# Fitting a nanobody to the terminase small subunit

A binder faces a dilemma on a surface where greasy and charged side chains sit close together. Covering the greasy ones is favorable, but stripping water from their charged neighbors costs energy unless a polar partner takes its place. This mostly helical site on the terminase small subunit poses that problem, with isoleucine, leucine and tyrosine lying among lysines and glutamates.

Target sequence: MASKQTKAIILMVTTEKSQKEIAKEIGIDETTISRWKKQEDFNKAKKDYEREYLSSLSAKALRTLAELLDSNTDYVRLAAAKDILDRTGYKPTESIEMIRPVEETAESLAQLIEKQKAVQYAGQDG

Starting nanobody: QVQLQESGGGLVQPGGSLRLSCAASGRTSSFYQEGWFRQAPGKGREFVASIDFLGFAIDYTDSVKGRFTISRDNAKNTMYLQMNNLKPEDTATYYCARRDEVSFNYDPRNFDHWGQGTQVTVSS

This is the structural model for those sequences.
Amino acid sequence: MASKQTKAIILMVTTEKSQKEIAKEIGIDETTISRWKKQEDFNKAKKDYEREYLSSLSAKALRTLAELLDSNTDYVRLAAAKDILDRTGYKPTESIEMIRPVEETAESLAQLIEKQKAVQYAGQDG
Amino acid sequence: QVQLQESGGGLVQPGGSLRLSCAASGRTSSFYQEGWFRQAPGKGREFVASIDFLGFAIDYTDSVKGRFTISRDNAKNTMYLQMNNLKPEDTATYYCARRDEVSFNYDPRNFDHWGQGTQVTVSS
């Protein structure tokens, strides 16, 4: 059976009800909720529930993205595919920026190799 | 739309036990609350027990606390009501219901999807 603290947390996280409305719905004084908001255990329990609730929405969001990959609308399919690729680390710009900027990597890797070759060869001669 | 089907009702002697099942099928929300309601002849539907999709929001009407247990098997998409120590006053048609919110106001008018009901009769 859910405690009144648990009920308050659920309503705070999943609805836009005011503290007064929540207190009325679960049958407590509004000042009780004010006291709970100052307690570390209450705030930890609220954060834990937020994490679980967000996790449940993420599963639905992922399922929705997968369904959109079969959309008849090209733009929708492209947006869904891009979103999935971005989240799975197939976004080339982010990968290159973590190691080297795209512009620097594309042009300057080739140029750095050629420049290092030229410098090394010149240093060996001289 | 979600469709709900109750089963497990029957005739039982006082002190006996029954387990009701509510199988859900069709398109469902990922955010919902389910519950059991009951209706005796000539009376309105009254709240018995509720459970949300995460299992955090479990509630019971006072007259069944300690005797009834609500639970859910997410793999089977089925909600259960274990009813122990049954009394003649538990005699009613039992309905499962679902809504796409979590609330602790159990007015039957706030539930959107209903099963067809299963009869529970407690008689010597």
């Amino acid at each position: 059976m859910a405690s009144k603290q648990t009920k308050a947390i659920i309503l705070m996280v999943t609805t836009e009800k005011s503290q007064k409305e929540i207190a009325k719905e679960i049958g407590i004084d509004e000042t009780t909720i004010s006291r709970w908001k100052k307690q570390e255990d209450f705030n930890k329990a609220k954060k834990d529930y937020e994490r679980e609730y967000l996790s449940s929405l993420s599963a639905k969001a992922l399922r929705t993205l997968a369904e959109l990959l079969d959309s008849n609308t090209d733009y929708v399919r492209l947006a869904a595919a891009k979103d999935i690729l971005d989240r799975t680390g197939y976004k080339p710009t982010e990968s290159i920026e973590m190691i080297r900027p795209v512009e620097e990597t594309a042009e300057s890797l080739a140029q750095l190799i050629e420049k290092q070759k030229a410098v090394q060869y010149a240093g060996q001669d001289g | 739309q979600v469709q709900l089907q109750e089963s497990g009702g029957g005739l039982v002697q006082p002190g006996g036990s029954l387990r009701l099942s509510c199988a859900a099928s069709g398109r469902t929300s990922s955010f919902y609350q389910e519950g059991w309601f009951r209706q005796a002849p000539g009376k309105g539907r009254e709240f018995v027990a509720s459970i949300d999709f995460l299992g955090f929001a479990i509630d019971y009407t006072d007259s069944v606390k300690g005797r009834f247990t609500i639970s859910r098997d997410n793999a089977k998409n089925t909600m259960y009501l274990q009813m122990n120590n049954l009394k003649p006053e538990d005699t009613a048609t039992y309905y499962c219901a679902r809504r796409d919110e979590v609330s602790f106001n159990y007015d039957p008018r706030n539930f959107d999807h209903w099963g067809q009901g299963t009869q529970v009769t407690v008689s010597s």

Every structure and outcome here is computed, and nothing has been measured. Numbering runs sequentially along each chain, without an antibody scheme. Each design makes replacements in the template, meaning the best nanobody so far, and is compared with it.

## Design 1: F56V

The binder's Phe56, in CDR2, rests against the target's Tyr49 and Glu52. With F56V, the binder is predicted to bind about as before, so the template stays. Valine keeps Tyr49 and trades Glu52 for the target's Ile10, suggesting that this spot needs no aromatic ring.

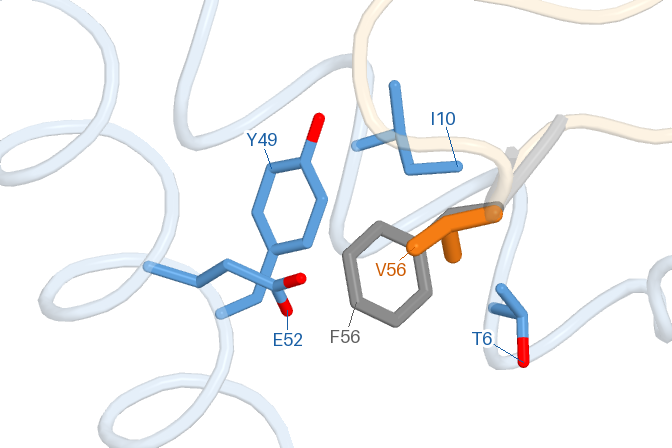
F56V near the target's Ile10, Tyr49 and Glu52, with the old side chain gray, the new one orange and target residues blue. The close-ups each come from a single predicted structure, whose polar contacts are dashed; a bond that most other predictions lack is treated as absent in the text.

## Design 2: F104L

In CDR3, Phe104 lies against the target's Lys7 and Leu11, while its backbone hydrogen-bonds to the target's Glu25. Predicted binding by the F104L variant trails that of the template. No reliable pose emerges. Leucine is also hydrophobic, but may be too small or too branched to stand in for a flat ring.

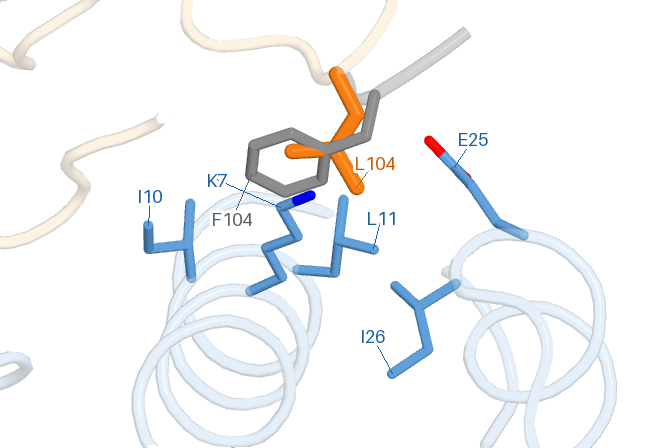
F104L beside the target's Lys7, Ile10, Leu11 and Glu25.

## Design 3: F104M

Methionine offers a flexible chain in place of the same ring over the target's Lys7 and Leu11. Introduced into the binder, F104M lowers the predicted affinity and is dropped. The placement is again uncertain, so flexibility apparently cannot substitute for phenylalanine's broad face.

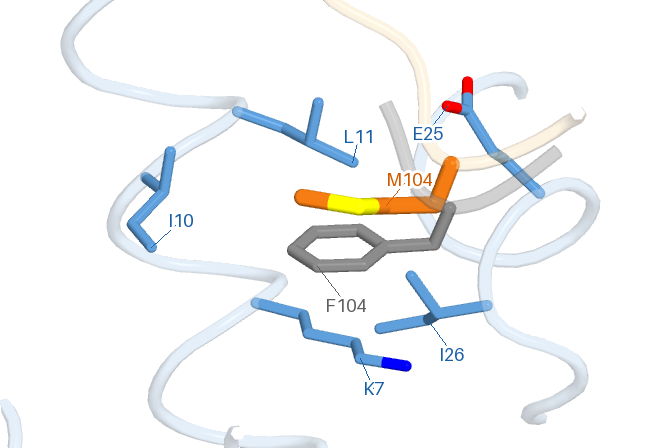
F104M with the target's Lys7, Leu11, Glu25 and Ile26.

## Design 4: D59M

Asp59, in the binder's CDR2, forms a salt bridge with the target's Lys7. Carrying D59M, the nanobody is expected to bind less readily, and the template is unchanged. The model finds no dependable arrangement, plausibly because neutral methionine leaves the lysine without a countercharge.

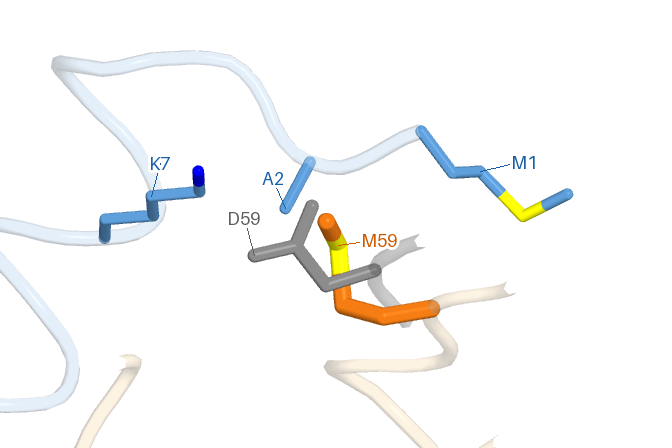
D59M near the target's Met1, Ala2 and Lys7.

## Design 5: L54I+I58A+N105D

In CDR2, Leu54 touches the target's Tyr49, and Ile58 makes a backbone-to-backbone hydrogen bond with its Ala2. Asn105, in CDR3, only grazes the target's Glu25. Modelled binding by this variant resembles that of the template, which stays.

Ile54 reaches the target's Tyr49, Glu52, Tyr53 and Ser56. Ala58 keeps the backbone bond, and Asp105 remains peripheral. The binder's Phe56 picks up the target's Thr6, while its Phe31 loses the target's Thr14. Gains and losses may cancel.

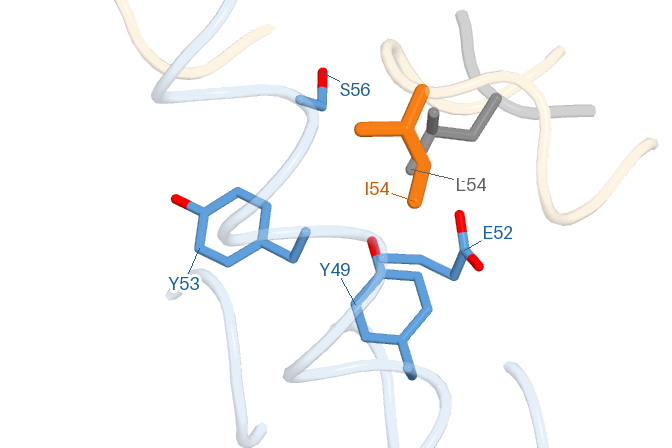
L54I against the target's Tyr49, Glu52, Tyr53 and Ser56.

## Design 6: D59S

Serine puts a small hydroxyl group where the binder's Asp59 pairs with the target's Lys7. D59S compromises the predicted affinity and is not kept. The pose is unresolved. Since both serine and methionine fall short, the missing ingredient is probably negative charge.

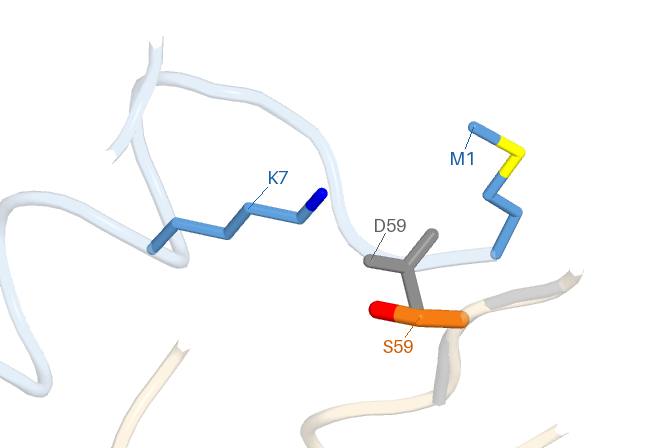
D59S, laid onto the earlier design's pose, near the target's Met1 and Lys7.

## Design 7: S30I

Ser30, in CDR1, sits against the target's Lys60. With S30I, the binder is predicted to bind less readily, so serine stays. No trustworthy pose is available to explain this, though a bulky, nonpolar branch may fit poorly beside a charged lysine.

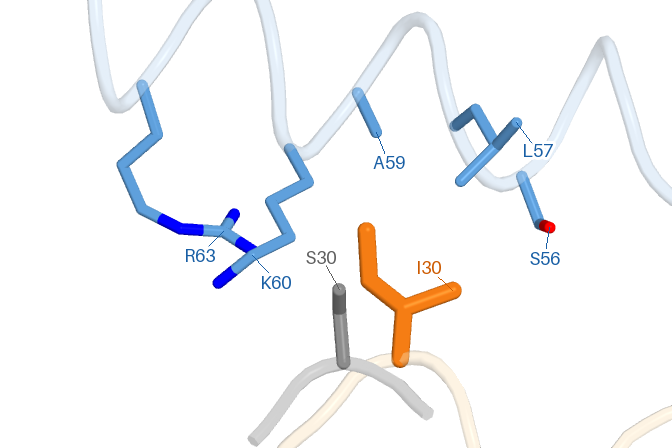
S30I near the target's Ser56, Leu57, Lys60 and Arg63.

## Design 8: N105D

This replacement now appears alone, adding a negative charge where the binder's Asn105 brushes the target's Glu25. Computed binding by the N105D variant surpasses that of the template, and it becomes the new template.

Asp105 still hardly meets Glu25, and the binder's Phe31 loses the target's Thr14, so the contacts do not explain the gain. The other replacements in design 5 may have masked it.

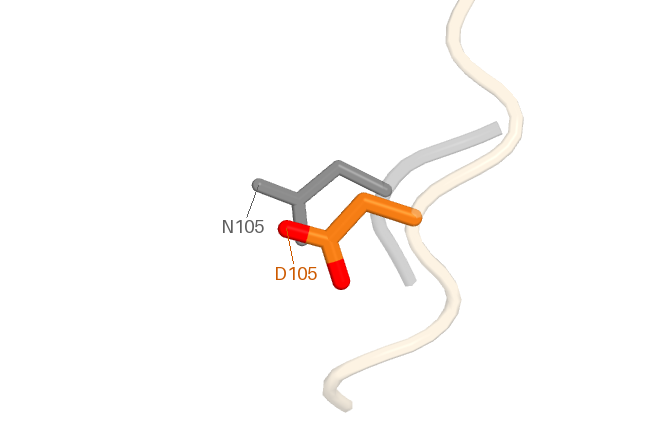
N105D, with no target residue close enough to be drawn.

## Design 9: D52E+F56V+I58K

All three positions are in CDR2. The binder's Asp52 skims the target's Ile10 and Tyr49, Phe56 rests on Tyr49 and Glu52, and the backbone of Ile58 bonds to Ala2. Together, the replacements improve the predicted affinity and are carried forward.

The binder's new Glu52 lies against the target's Ile10 and hydrogen-bonds to Tyr49. Val56 retains Tyr49, Lys58 preserves the backbone bond, and Phe31 regains the target's Thr14. Glutamate's extra methylene may bring its carboxylate within reach of the tyrosine hydroxyl, but no variant isolates that contribution.

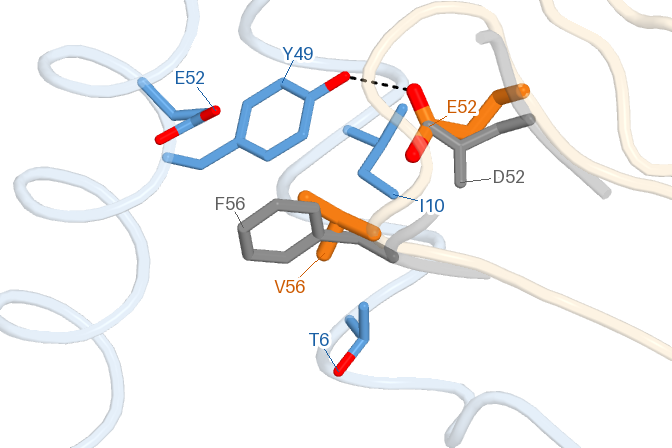
F56V and D52E among the target's Thr6, Ile10, Tyr49 and Glu52.

## Design 10: F31Y+V102L+S103H

In CDR1, Phe31 contacts the target's Thr14 and Tyr53. In CDR3, Val102 also touches Thr14, and Ser103 hydrogen-bonds to the target's Glu25. With these replacements, the binder is expected to bind less readily, and the template stands.

His103 hydrogen-bonds to the target's Lys17 and Glu25, and Leu102 keeps Thr14. However, Tyr31 leaves Thr14 and only grazes Tyr53, while the binder's Asp59 loses a hydrogen bond to the target's Ala2 backbone. Three larger side chains may be hard to accommodate together.

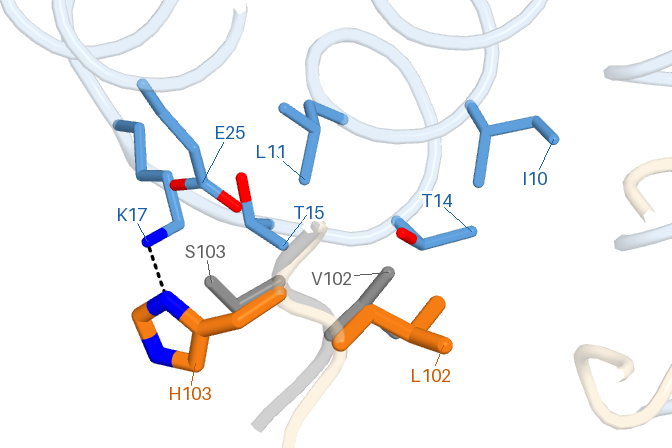
V102L and S103H near the target's Ile10, Thr14, Lys17 and Glu25.

## Design 11: D59E

In the template, Asp59 touches the target's Met1, hydrogen-bonds to its Ala2 backbone and pairs with its Lys7. Predicted binding by the D59E variant resembles that of the template, so aspartate stays.

Glu59 keeps both the salt bridge and the hydrogen bond, and rests along Lys7. The binder's Lys58 loses its backbone bond, and Val102 moves from the target's Thr14 to Ile10. Charge seems to matter more here than exact length.

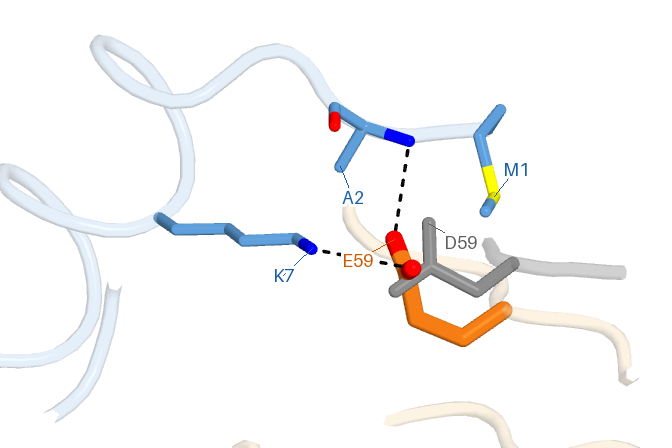
D59E beside the target's Met1, Ala2 and Lys7.

## Design 12: F104V

The binder's Phe104 now covers the target's Lys7, Ile10 and Leu11, with its backbone still bonded to Glu25. Introduced into the template, F104V sharply reduces the predicted affinity and is discarded. The model cannot settle on a pose. Valine, the smallest side chain tried here, probably leaves much of that patch uncovered.

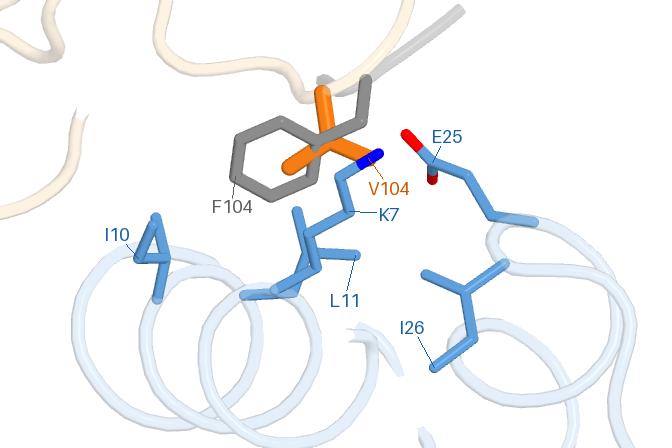
F104V facing the target's Lys7, Ile10, Leu11 and Glu25.

## Design 13: D59I+S103F+F104Y

The binder's Asp59 engages the target's Met1, Ala2 and Lys7. Ser103 bonds to Glu25, as does the backbone of Phe104, whose ring covers Lys7, Ile10 and Leu11. So altered, the nanobody is predicted to bind far less readily, and the template stays.

No convincing pose results. Isoleucine cannot form the salt bridge, phenylalanine lacks serine's hydroxyl, and tyrosine brings a polar group to a greasy patch. Any of these could contribute.

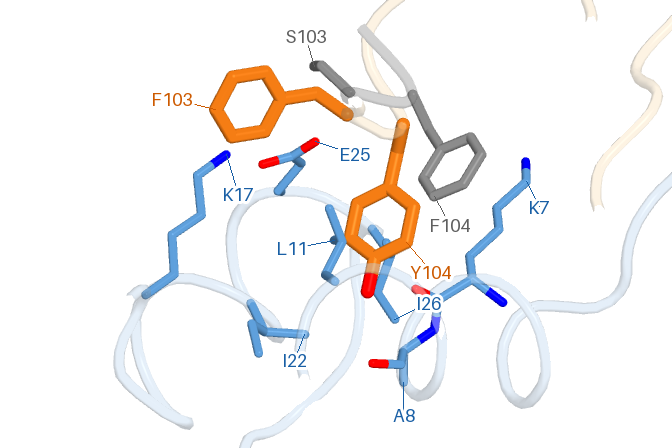
F104Y and S103F, laid onto the earlier design's pose, near the target's Lys7, Leu11, Lys17 and Glu25.

## Design 14: L54I+K58N+D59T

In CDR2, Leu54 sits against the target's Tyr49, Glu52 and Tyr53. Lys58 bonds to Ala2 through its backbone, and Asp59 engages Met1, Ala2 and Lys7. Modelled binding by this variant falls far behind that of the template, and it is set aside.

Its placement is unreliable. Losing the charge at binder position 59 is the likeliest cause, given designs 4 and 6, although the other replacements may share responsibility.

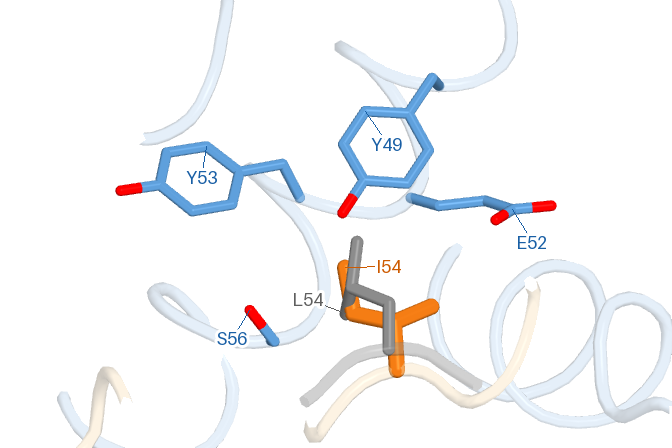
L54I near the target's Tyr49, Glu52, Tyr53 and Ser56.

## Design 15: F31W+V56L+V102N

The binder's Phe31 touches the target's Thr14 and Tyr53, Val56 touches Tyr49, and Val102 touches Thr14. This combination lowers the predicted affinity and is not adopted.

The pose shifts. Trp31 keeps only Tyr53, Leu56 stays on Tyr49, and Asn102 meets the target's Ile10 and hydrogen-bonds to Thr14. The binder's Asp59 loses its bond to the target's Ala2. Tryptophan's bulk could be displacing the nanobody, but its effect is not isolated.

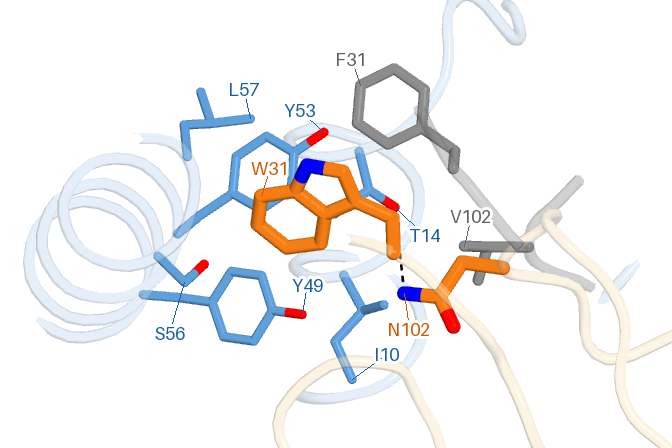
V102N and F31W among the target's Ile10, Thr14, Tyr49 and Tyr53.

## Design 16: F31A

Alanine leaves just a methyl group where the binder's Phe31 meets the target's Thr14 and Tyr53. With F31A, the nanobody is predicted to bind far more readily, and it becomes the template.

Ala31 still touches both residues, while the binder's Val56 and Val102 gain the target's Ile10. Asp59 gives up its contacts with the target's Met1 and Ala2. The ring may have acted as a wedge, keeping neighboring loops from settling. That would also fit the losses in designs containing Tyr31 or Trp31.

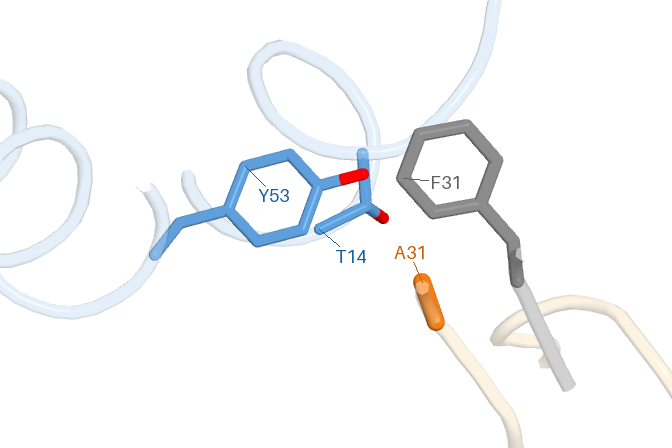
F31A beside the target's Thr14 and Tyr53.

## Design 17: L54K

The binder's Leu54 lies against the target's Tyr49, Glu52 and Tyr53. Predicted binding by the L54K variant trails that of the template, so leucine stays. Lys54 touches Tyr49 and Glu52, but loses Tyr53 and forms no salt bridge. A branched hydrophobic side chain seems better suited to these tyrosines, even with an acid nearby.

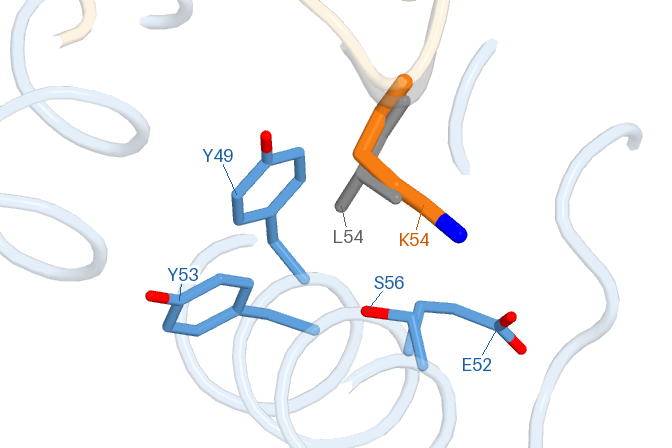
L54K among the target's Tyr49, Glu52, Tyr53 and Ser56.

## The resulting nanobody

Design 16 is the best overall, carrying F31A+D52E+F56V+I58K+N105D. It is predicted to bind far better than the starting nanobody, and its interface is modelled with confidence.

Final sequence: QVQLQESGGGLVQPGGSLRLSCAASGRTSSAYQEGWFRQAPGKGREFVASIEFLGVAKDYTDSVKGRFTISRDNAKNTMYLQMNNLKPEDTATYYCARRDEVSFDYDPRNFDHWGQGTQVTVSS

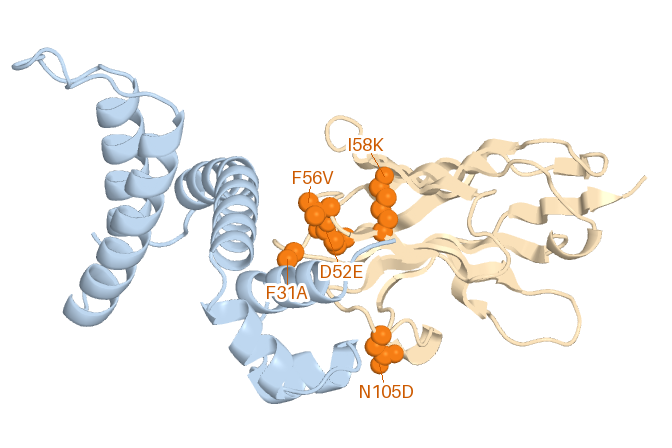
The whole final complex, with the target pale blue, the binder pale orange and side chains that differ from the start as orange spheres.

## What this target wants

The predictions favor two anchors around the target's Lys7. One is an acid at binder position 59, either aspartate or glutamate. The other is phenylalanine at 104, covering Lys7, Ile10 and Leu11. The target's Glu25 hydrogen-bonds to that residue's backbone and to the binder's Ser103.

Around the target's Ile10, Thr14, Tyr49 and Tyr53, the models prefer a compact fit: alanine at binder position 31 and leucine at 54, supported by Phe53, Val56 and Val102. The binder's Glu52 adds a hydrogen bond to Tyr49, though its benefit is seen only in combination. Position 58 binds through its backbone and appears tolerant.

At the edge, the binder's Arg27 pairs with the target's Glu67, while Thr28 and Ser30 meet Lys60. Aspartate is favored at binder position 105 for reasons the contacts leave open.

The predictions argue against a neutral side chain at binder position 59, an aliphatic one at 104, a large ring at 31, isoleucine at 30 and lysine at 54.